Designing a minibinder for an Actinomycetes PH domain-containing protein

This site on a PH domain-containing protein from Actinomycetes poses a problem of mixed chemistry. Nonpolar side chains, many on loops, lie among arginines and acidic residues, and a binder has to cover the former without stranding charges away from water.

The target sequence is: MSWSLDRRAEQEHPELLDVRNREHLWVTGRTLHRILDGHLPADEQVHELLMGAVGDARAVLAVTDHRAVIAAEPRGSGAAHCTDLPLDEVTEVEWTRHGPTGCVVLRTGGACHVLKHVELRHGPEVTERLAARVRAARTGAAAPQPASA

The starting 72-residue minibinder is: MTEEEFILEQIAERYDYIKKQVPDMSEKDVKVAFKVAYHGVLWDLDEPAPSKEELEKMYKAFLEFMKERDGR

Computed backbone of the complex, before any changes:
């Protein structure tokens, strides 16, 4: 039960709770704060969140006007992994279904970044919106910069 | 009710939602859906990820729980 666990996030990152609630995610605000704090500029608004895995680690994909961030919890090593992908550097975004879940694939230059075990409820729709943001960023159809917001 | 029974009820609720999206799950699909549901419960409780041993133990308990719920 998460109702008492959200207090810290309500005070420090209310915008993440707004996205969490809109998308009906199975994660507390405290968990989102713990994983994403320090990886997002204070003036950068998160528009999308997906939960999944990178390898064997639980992970969150966060999408802003400027970037896609994949933050994975450490597993066994104590080191956290965070991948910051500016949208104008992403060349391809793809959704692939694998039975009861799916994968979001982002490609940059010669690198491939995969979020696995994404639920079917939100994965396809968020991936399509992410792909649209990537196309806009690559074609120069500029969105307002986070620093101006 | 025990803490384990509470967790199993939470897993089952999320599993049932996934099952509605995938009407013909294979045995492998059932285990994957369970893993997603269990991880979702743990994230909602701000609990650490389970070890492989803990995950397998909970999976066995989940299968027994679902059989009892289904009236067997």
């Amino acid at each position: 039960m998460s109702w008492s666990l959200d207090r810290r996030a309500e005070q420090e990152h209310p915008e993440l709770l707004d996205v969490r609630n809109r998308e009906h995610l199975w994660v507390t605000g405290r968990t989102l704060h713990r994983i994403l704090d320090g990886h997002l500029p204070a003036d950068e608004q998160v528009h999308e969140l997906l939960m999944g895995a990178v390898g064997d680690a639980r992970a969150v994909l966060a999408v802003t006007d400027h970037r896609a961030v994949i933050a994975a919890e450490p597993r066994g090593s104590g080191a956290a992994h965070c991948t910051d992908l500016p949208l104008d550097e992403v060349t391809e975004v793809e959704w692939t279904r694998h039975g009861p879940t799916g994968c979001v694939v982002l490609r940059t230059g010669g690198a491939c970044h995969v979020l696995k075990h994404v639920e079917l409820r939100h994965g396809p729709e968020v991936t399509e919106r992410l792909a649209a943001r990537v196309r806009a960023a690559r074609t120069g159809a500029a969105a307002p910069q986070p620093a101006s917001a | 009710m025990t803490e384990e029974e509470f967790i199993l009820e939470q897993i089952a609720e999320r599993y049932d939602y996934i099952k509605k999206q995938v009407p013909d799950m294979s045995e492998k699909d059932v285990k994957v859906a369970f893993k997603v549901a269990y991880h979702g419960v743990l994230w909602d409780l701000d609990e650490p990820a389970p070890s492989k041993e803990e995950l397998e133990k909970m999976y066995k308990a989940f299968l027994e729980f679902m059989k009892e719920r289904d009236g067997r």

Initially, the binder's first helix lies against target W26 and R121, its second runs from target P100 to the region around target V27 and R58, and the following loop reaches target R30. All structures here are computed, and every stated effect on binding comes from a calculated rating of the interface rather than a measurement. Each trial mutates the parent sequence, meaning the best binder so far.

The first trial makes V22A in the loop after helix 1, where valine rests on target P100. The variant ranks far higher and becomes the parent sequence. Alanine keeps the proline contact, while binder M25 now also meets that proline and binder V36 reaches target H117. The smaller side chain probably lets its neighbours settle closer.

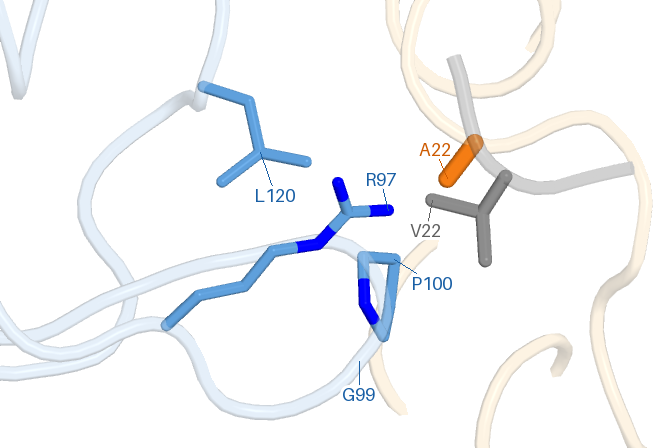
Binder V22A, with the old side chain gray, the new one orange and target R97, G99, P100 and L120 blue. Here and below, any dashes link polar atoms that lie close in one sampled model; the discussion ignores those that don't recur across predictions.

W43L replaces a helix 2 tryptophan that touches target V27, T31, I35, M51, R58, A59 and V60 and hydrogen-bonds to target E73. It scores far below the parent sequence. No reliable bound arrangement emerges, suggesting that this version of the binder depends on the broad indole ring.

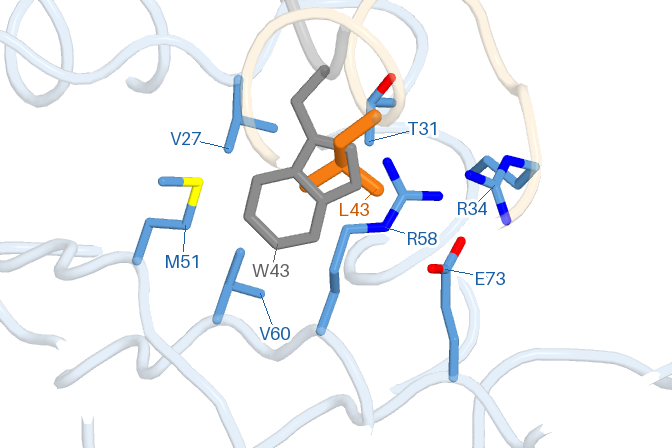
Binder W43L among target V27, T31, M51, R58 and E73.

A33M lengthens a helix 2 alanine that sits against target P100. The mutation is predicted to be very harmful. The binder can no longer be placed with confidence, perhaps because methionine has no room beside the proline.

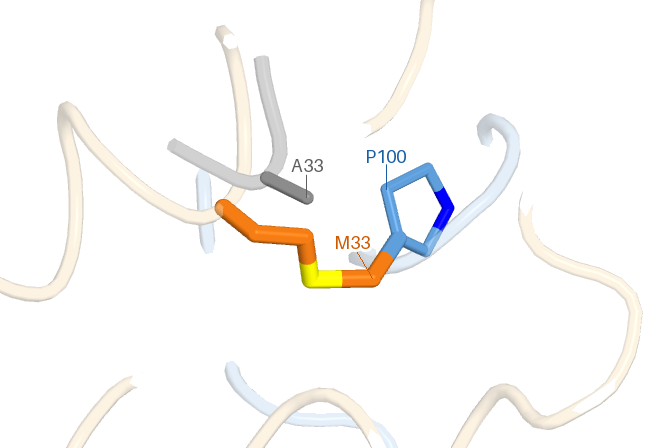
Binder A33M beside target P100.

Q21M+D44A+E47W alters a glutamine touching target L120 and R121, an aspartate touching target L5 and W26, and a glutamate whose backbone hydrogen-bonds to target R58. The combination underperforms in silico. Methionine and tryptophan preserve their predecessors' contacts, but alanine only grazes the target, and binder I18 leaves target W26. Thinner packing around that ring may matter, though no single mutation can be blamed.

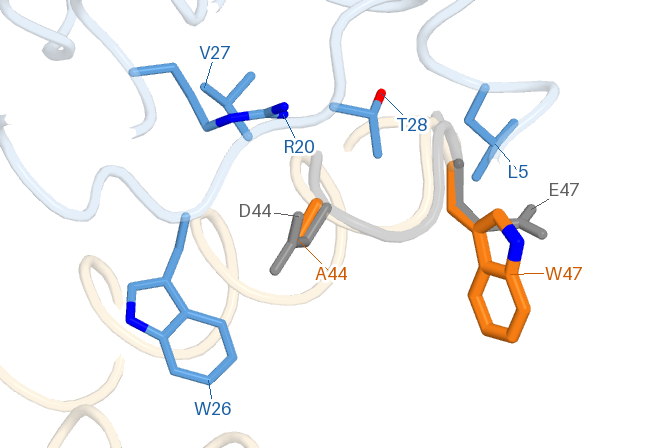
Binder D44A+E47W with target L5, W26, V27 and T28.

In Q10V+M25V+D46T, the original glutamine has no lasting contact, the methionine lies on target P100, and the loop aspartate forms salt bridges with target R30 and R34 and a hydrogen bond with target T31. This set ranks far lower. Binder V25 and T46 only skim the surface, and binder W43 loses target E73. These losses plausibly outweigh a new salt bridge from binder D24 to target R97.

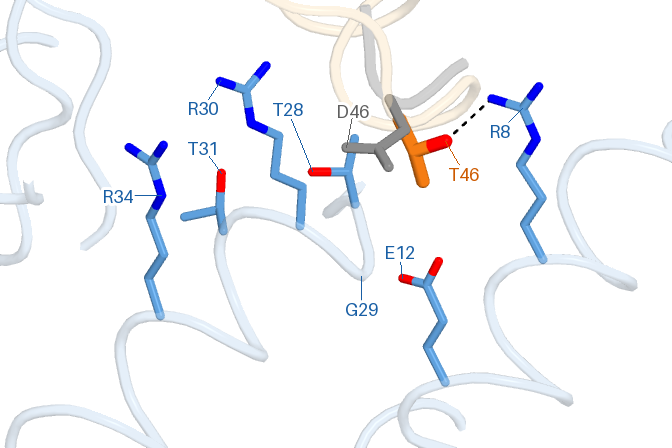
Binder D46T near target T28, R30, T31 and R34.

R14S shortens a helix 1 arginine lying against target W26. It is expected to reduce affinity sharply. The modelled complex becomes uncertain, and a likely cause is that serine lacks the long chain with which arginine covers an aromatic ring.

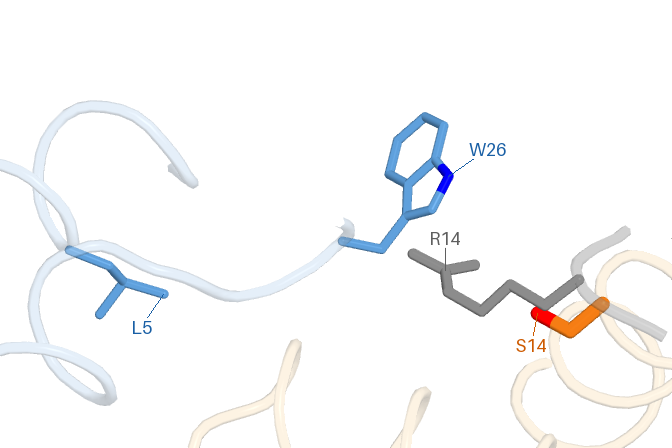
Binder R14S near target L5 and W26.

A22G removes the loop methyl group that touches target P100. The result scores below the parent sequence. Glycine merely brushes target R97, and binder A33 also loses the proline. Alanine thus seems to balance valine's bulk against glycine's flexibility and lack of packing surface.

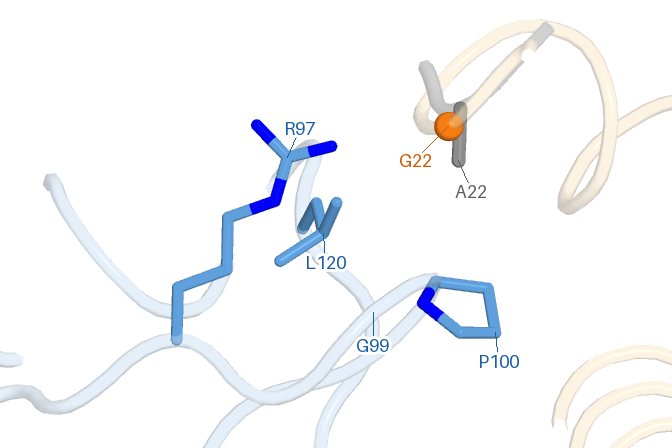
Binder A22G with target R97, G99 and P100.

Q21E+A22V+V36A changes the residues that meet target L120 and R121, target P100 and target H117, respectively. Together they underperform badly in silico, leaving no dependable model of the complex. The result fits valine's earlier disadvantage at binder position 22, although the other mutations may contribute.

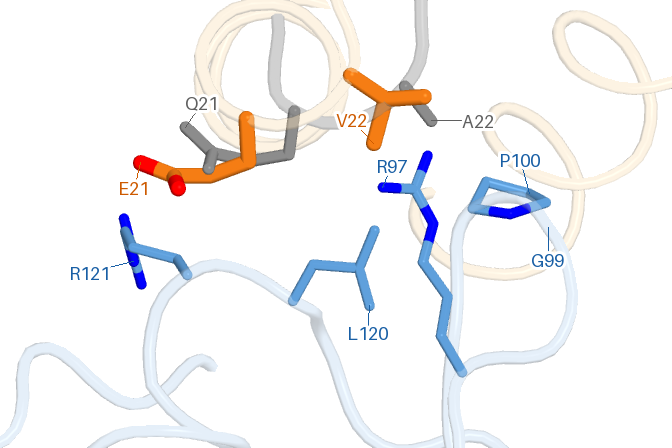
Binder Q21E+A22V near target P100, L120 and R121.

Q10S exchanges a helix 1 glutamine that has no stable partner on the target. It ranks lower. Serine has no partner either, while binder D44 gains target T28 and binder I18 slips off target W26. The mutated residue's own contacts do not explain the decline.

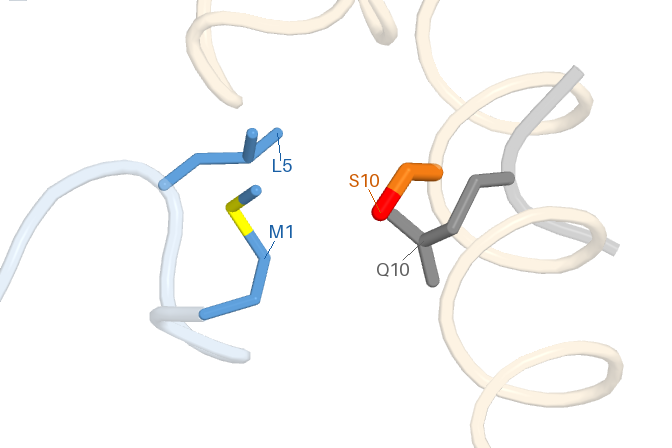
Binder Q10S with target M1 and L5.

D44F+D46G+K52I replaces the aspartate on target L5 and W26, the aspartate bonded to target R30, T31 and R34, and a helix 3 lysine just within reach of target D56. A large loss of affinity is expected. Phenylalanine meets target T28, but neither glycine nor isoleucine holds a contact. Removing the loop's polar links is one possible cause.

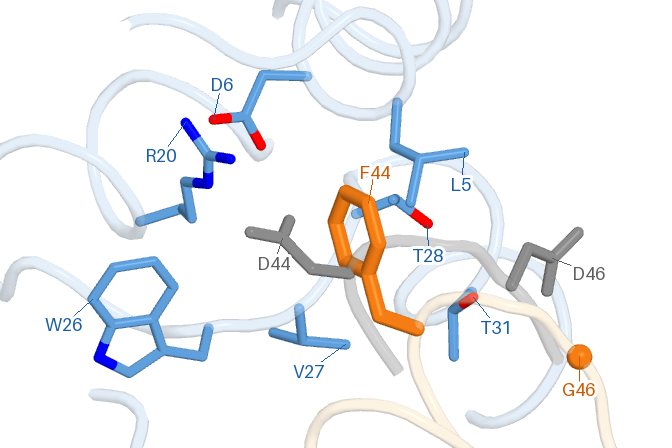
Binder D44F+D46G near target W26, T28 and T31.

Q21E+A22L+L42F affects the glutamine on target L120 and R121, the alanine on target P100, and a helix 2 leucine that grazes target R58. It scores far below the parent sequence. The binder's placement is unresolved; crowding at its position 22 would fit the earlier trials but is not isolated here.

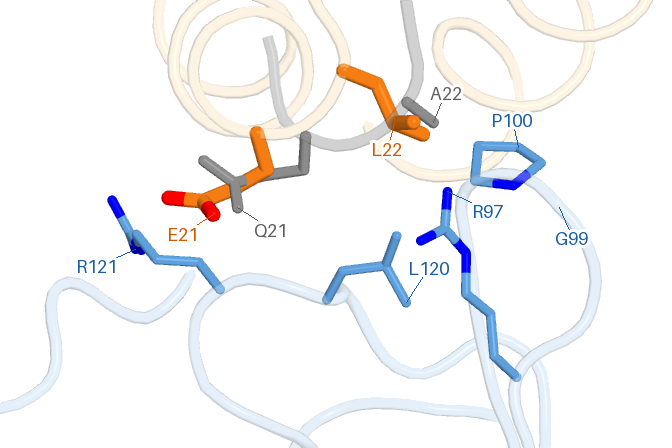
Binder Q21E+A22L beside target P100, L120 and R121.

R14N puts an amide in place of the arginine on target W26. The change is predicted to be strongly harmful. Asparagine still touches the ring, so contact alone is not enough, and a longer or positively charged side chain may be needed.

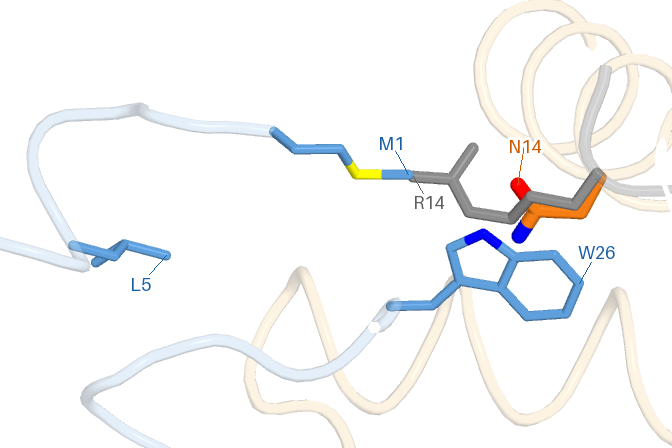
Binder R14N with target M1, L5 and W26.

V32L+W43K+E47R changes a helix 2 valine on target P100, the tryptophan spanning the patch around target V27 and M51, and the glutamate whose backbone bonds to target R58. The variant ranks far lower and yields no trustworthy complex. Losing the indole and adding positive charge near target arginines could both play a part.

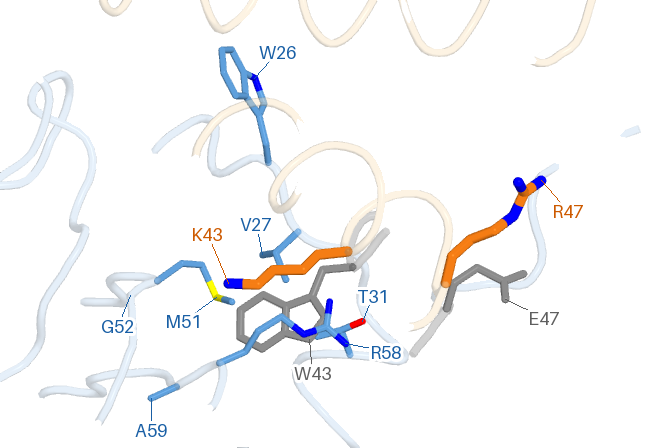
Binder W43K+E47R near target V27, T31, M51 and R58.

E9N+R14K+D44S replaces a helix 1 glutamate without persistent contacts, the arginine on target W26, and the helix 2 aspartate on target L5 and W26. It outperforms the parent sequence in silico, and all three mutations are carried forward. Lysine stays on the ring, consistent with a preference for a long cationic chain, while serine lightly touches target W26, V27 and T28. Binder D46 trades its salt bridges for a hydrogen bond to target T28. Which mutation supplies the gain is unknown.

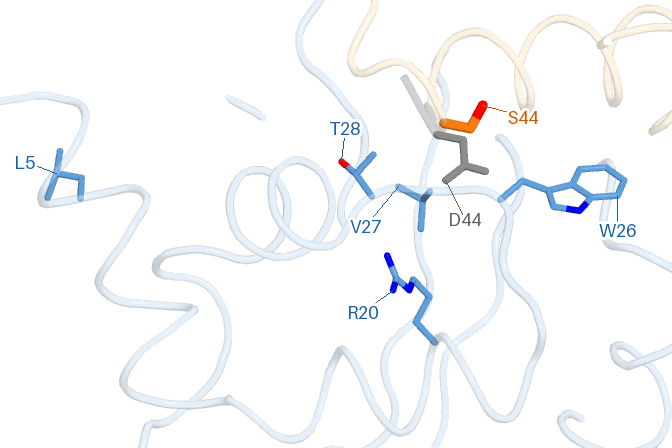
Binder D44S beside target L5, W26, V27 and T28.

W43L is now made in this new parent sequence, where tryptophan still covers the patch around target V27 and M51 and bonds to target E73. The mutation is predicted to be helpful and is kept. Leucine contacts target V27 and R58, its backbone hydrogen-bonds to that of target T28, and binder D46 settles against target R30. The three preceding mutations have reversed its effect, possibly because the adjacent serine lets the backbones approach.

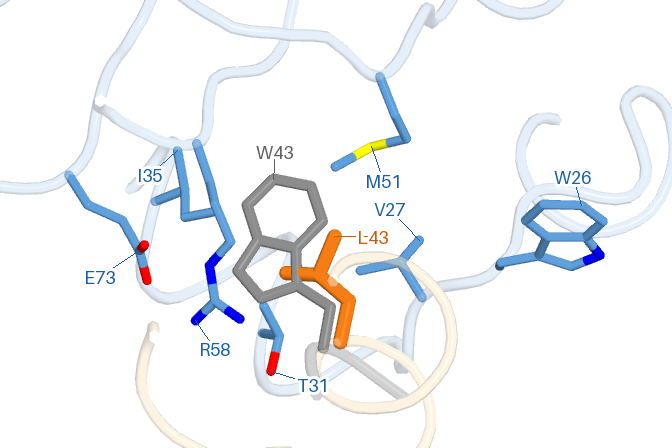
Binder W43L with target V27, T31, M51, R58 and E73.

A33M is also repeated, again replacing the alanine against target P100. It ranks far lower, with no convincing bound arrangement. Space here appears tight in both backgrounds.

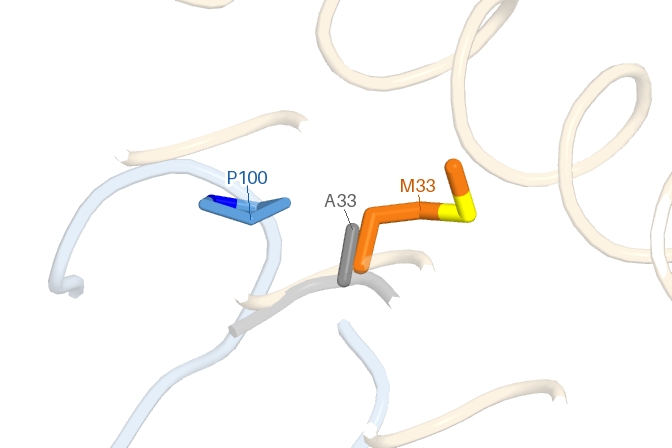
Binder A33M next to target P100.

L43R substitutes for the leucine touching target V27 and R58. It scores about level with the parent sequence, which keeps leucine. Arginine preserves the backbone bond to target T28, lies along target V27, T31, M51 and R58, and hydrogen-bonds to the backbone of target W26. The cost of partly burying a charge may offset the added contacts.

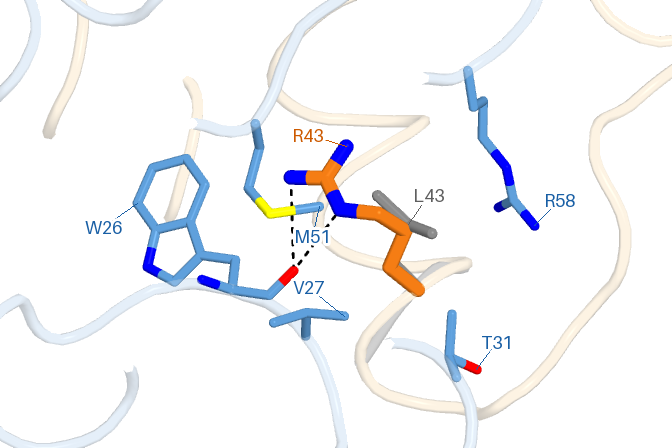
Binder L43R among target W26, V27, T31, M51 and R58.

The best design carries E9N+R14K+V22A+W43L+D44S, ranks far higher than the start and has a confidently predicted interface. Its sequence is: MTEEEFILNQIAEKYDYIKKQAPDMSEKDVKVAFKVAYHGVLLSLDEPAPSKEELEKMYKAFLEFMKERDGR

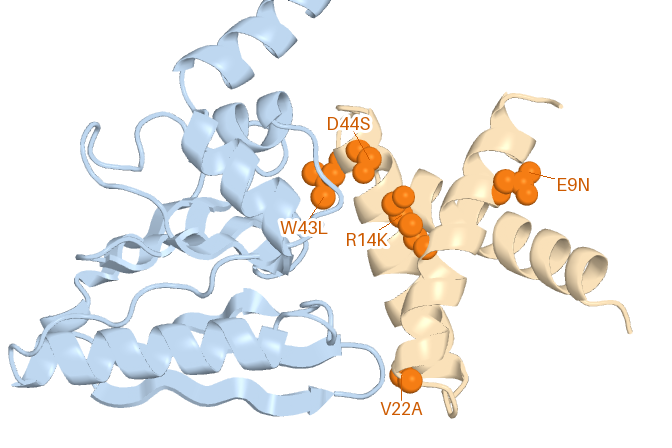
The final complex, with the target pale blue, the binder pale orange and side chains that differ from the start as orange spheres.

The predictions favor a close fit around target P100, with alanine at binder positions 22 and 33, flanked by binder M25, D29 and V32. They disfavor added bulk at either alanine, and glycine at 22. Against target W26 they favor binder Y17 and I18 with a long, positive side chain at 14, rather than a short polar one.

Near target V27 and R58, the preferred residue at binder position 43 depends on context: tryptophan before E9N+R14K+D44S, and afterwards leucine or arginine with a backbone bond to target T28. Binder Q21 beside target L120 and binder D46 beside target R30 and T31 seem worth keeping, though they are replaced only in combinations. Even binder Q10, without a steady contact, is predicted to serve better than serine.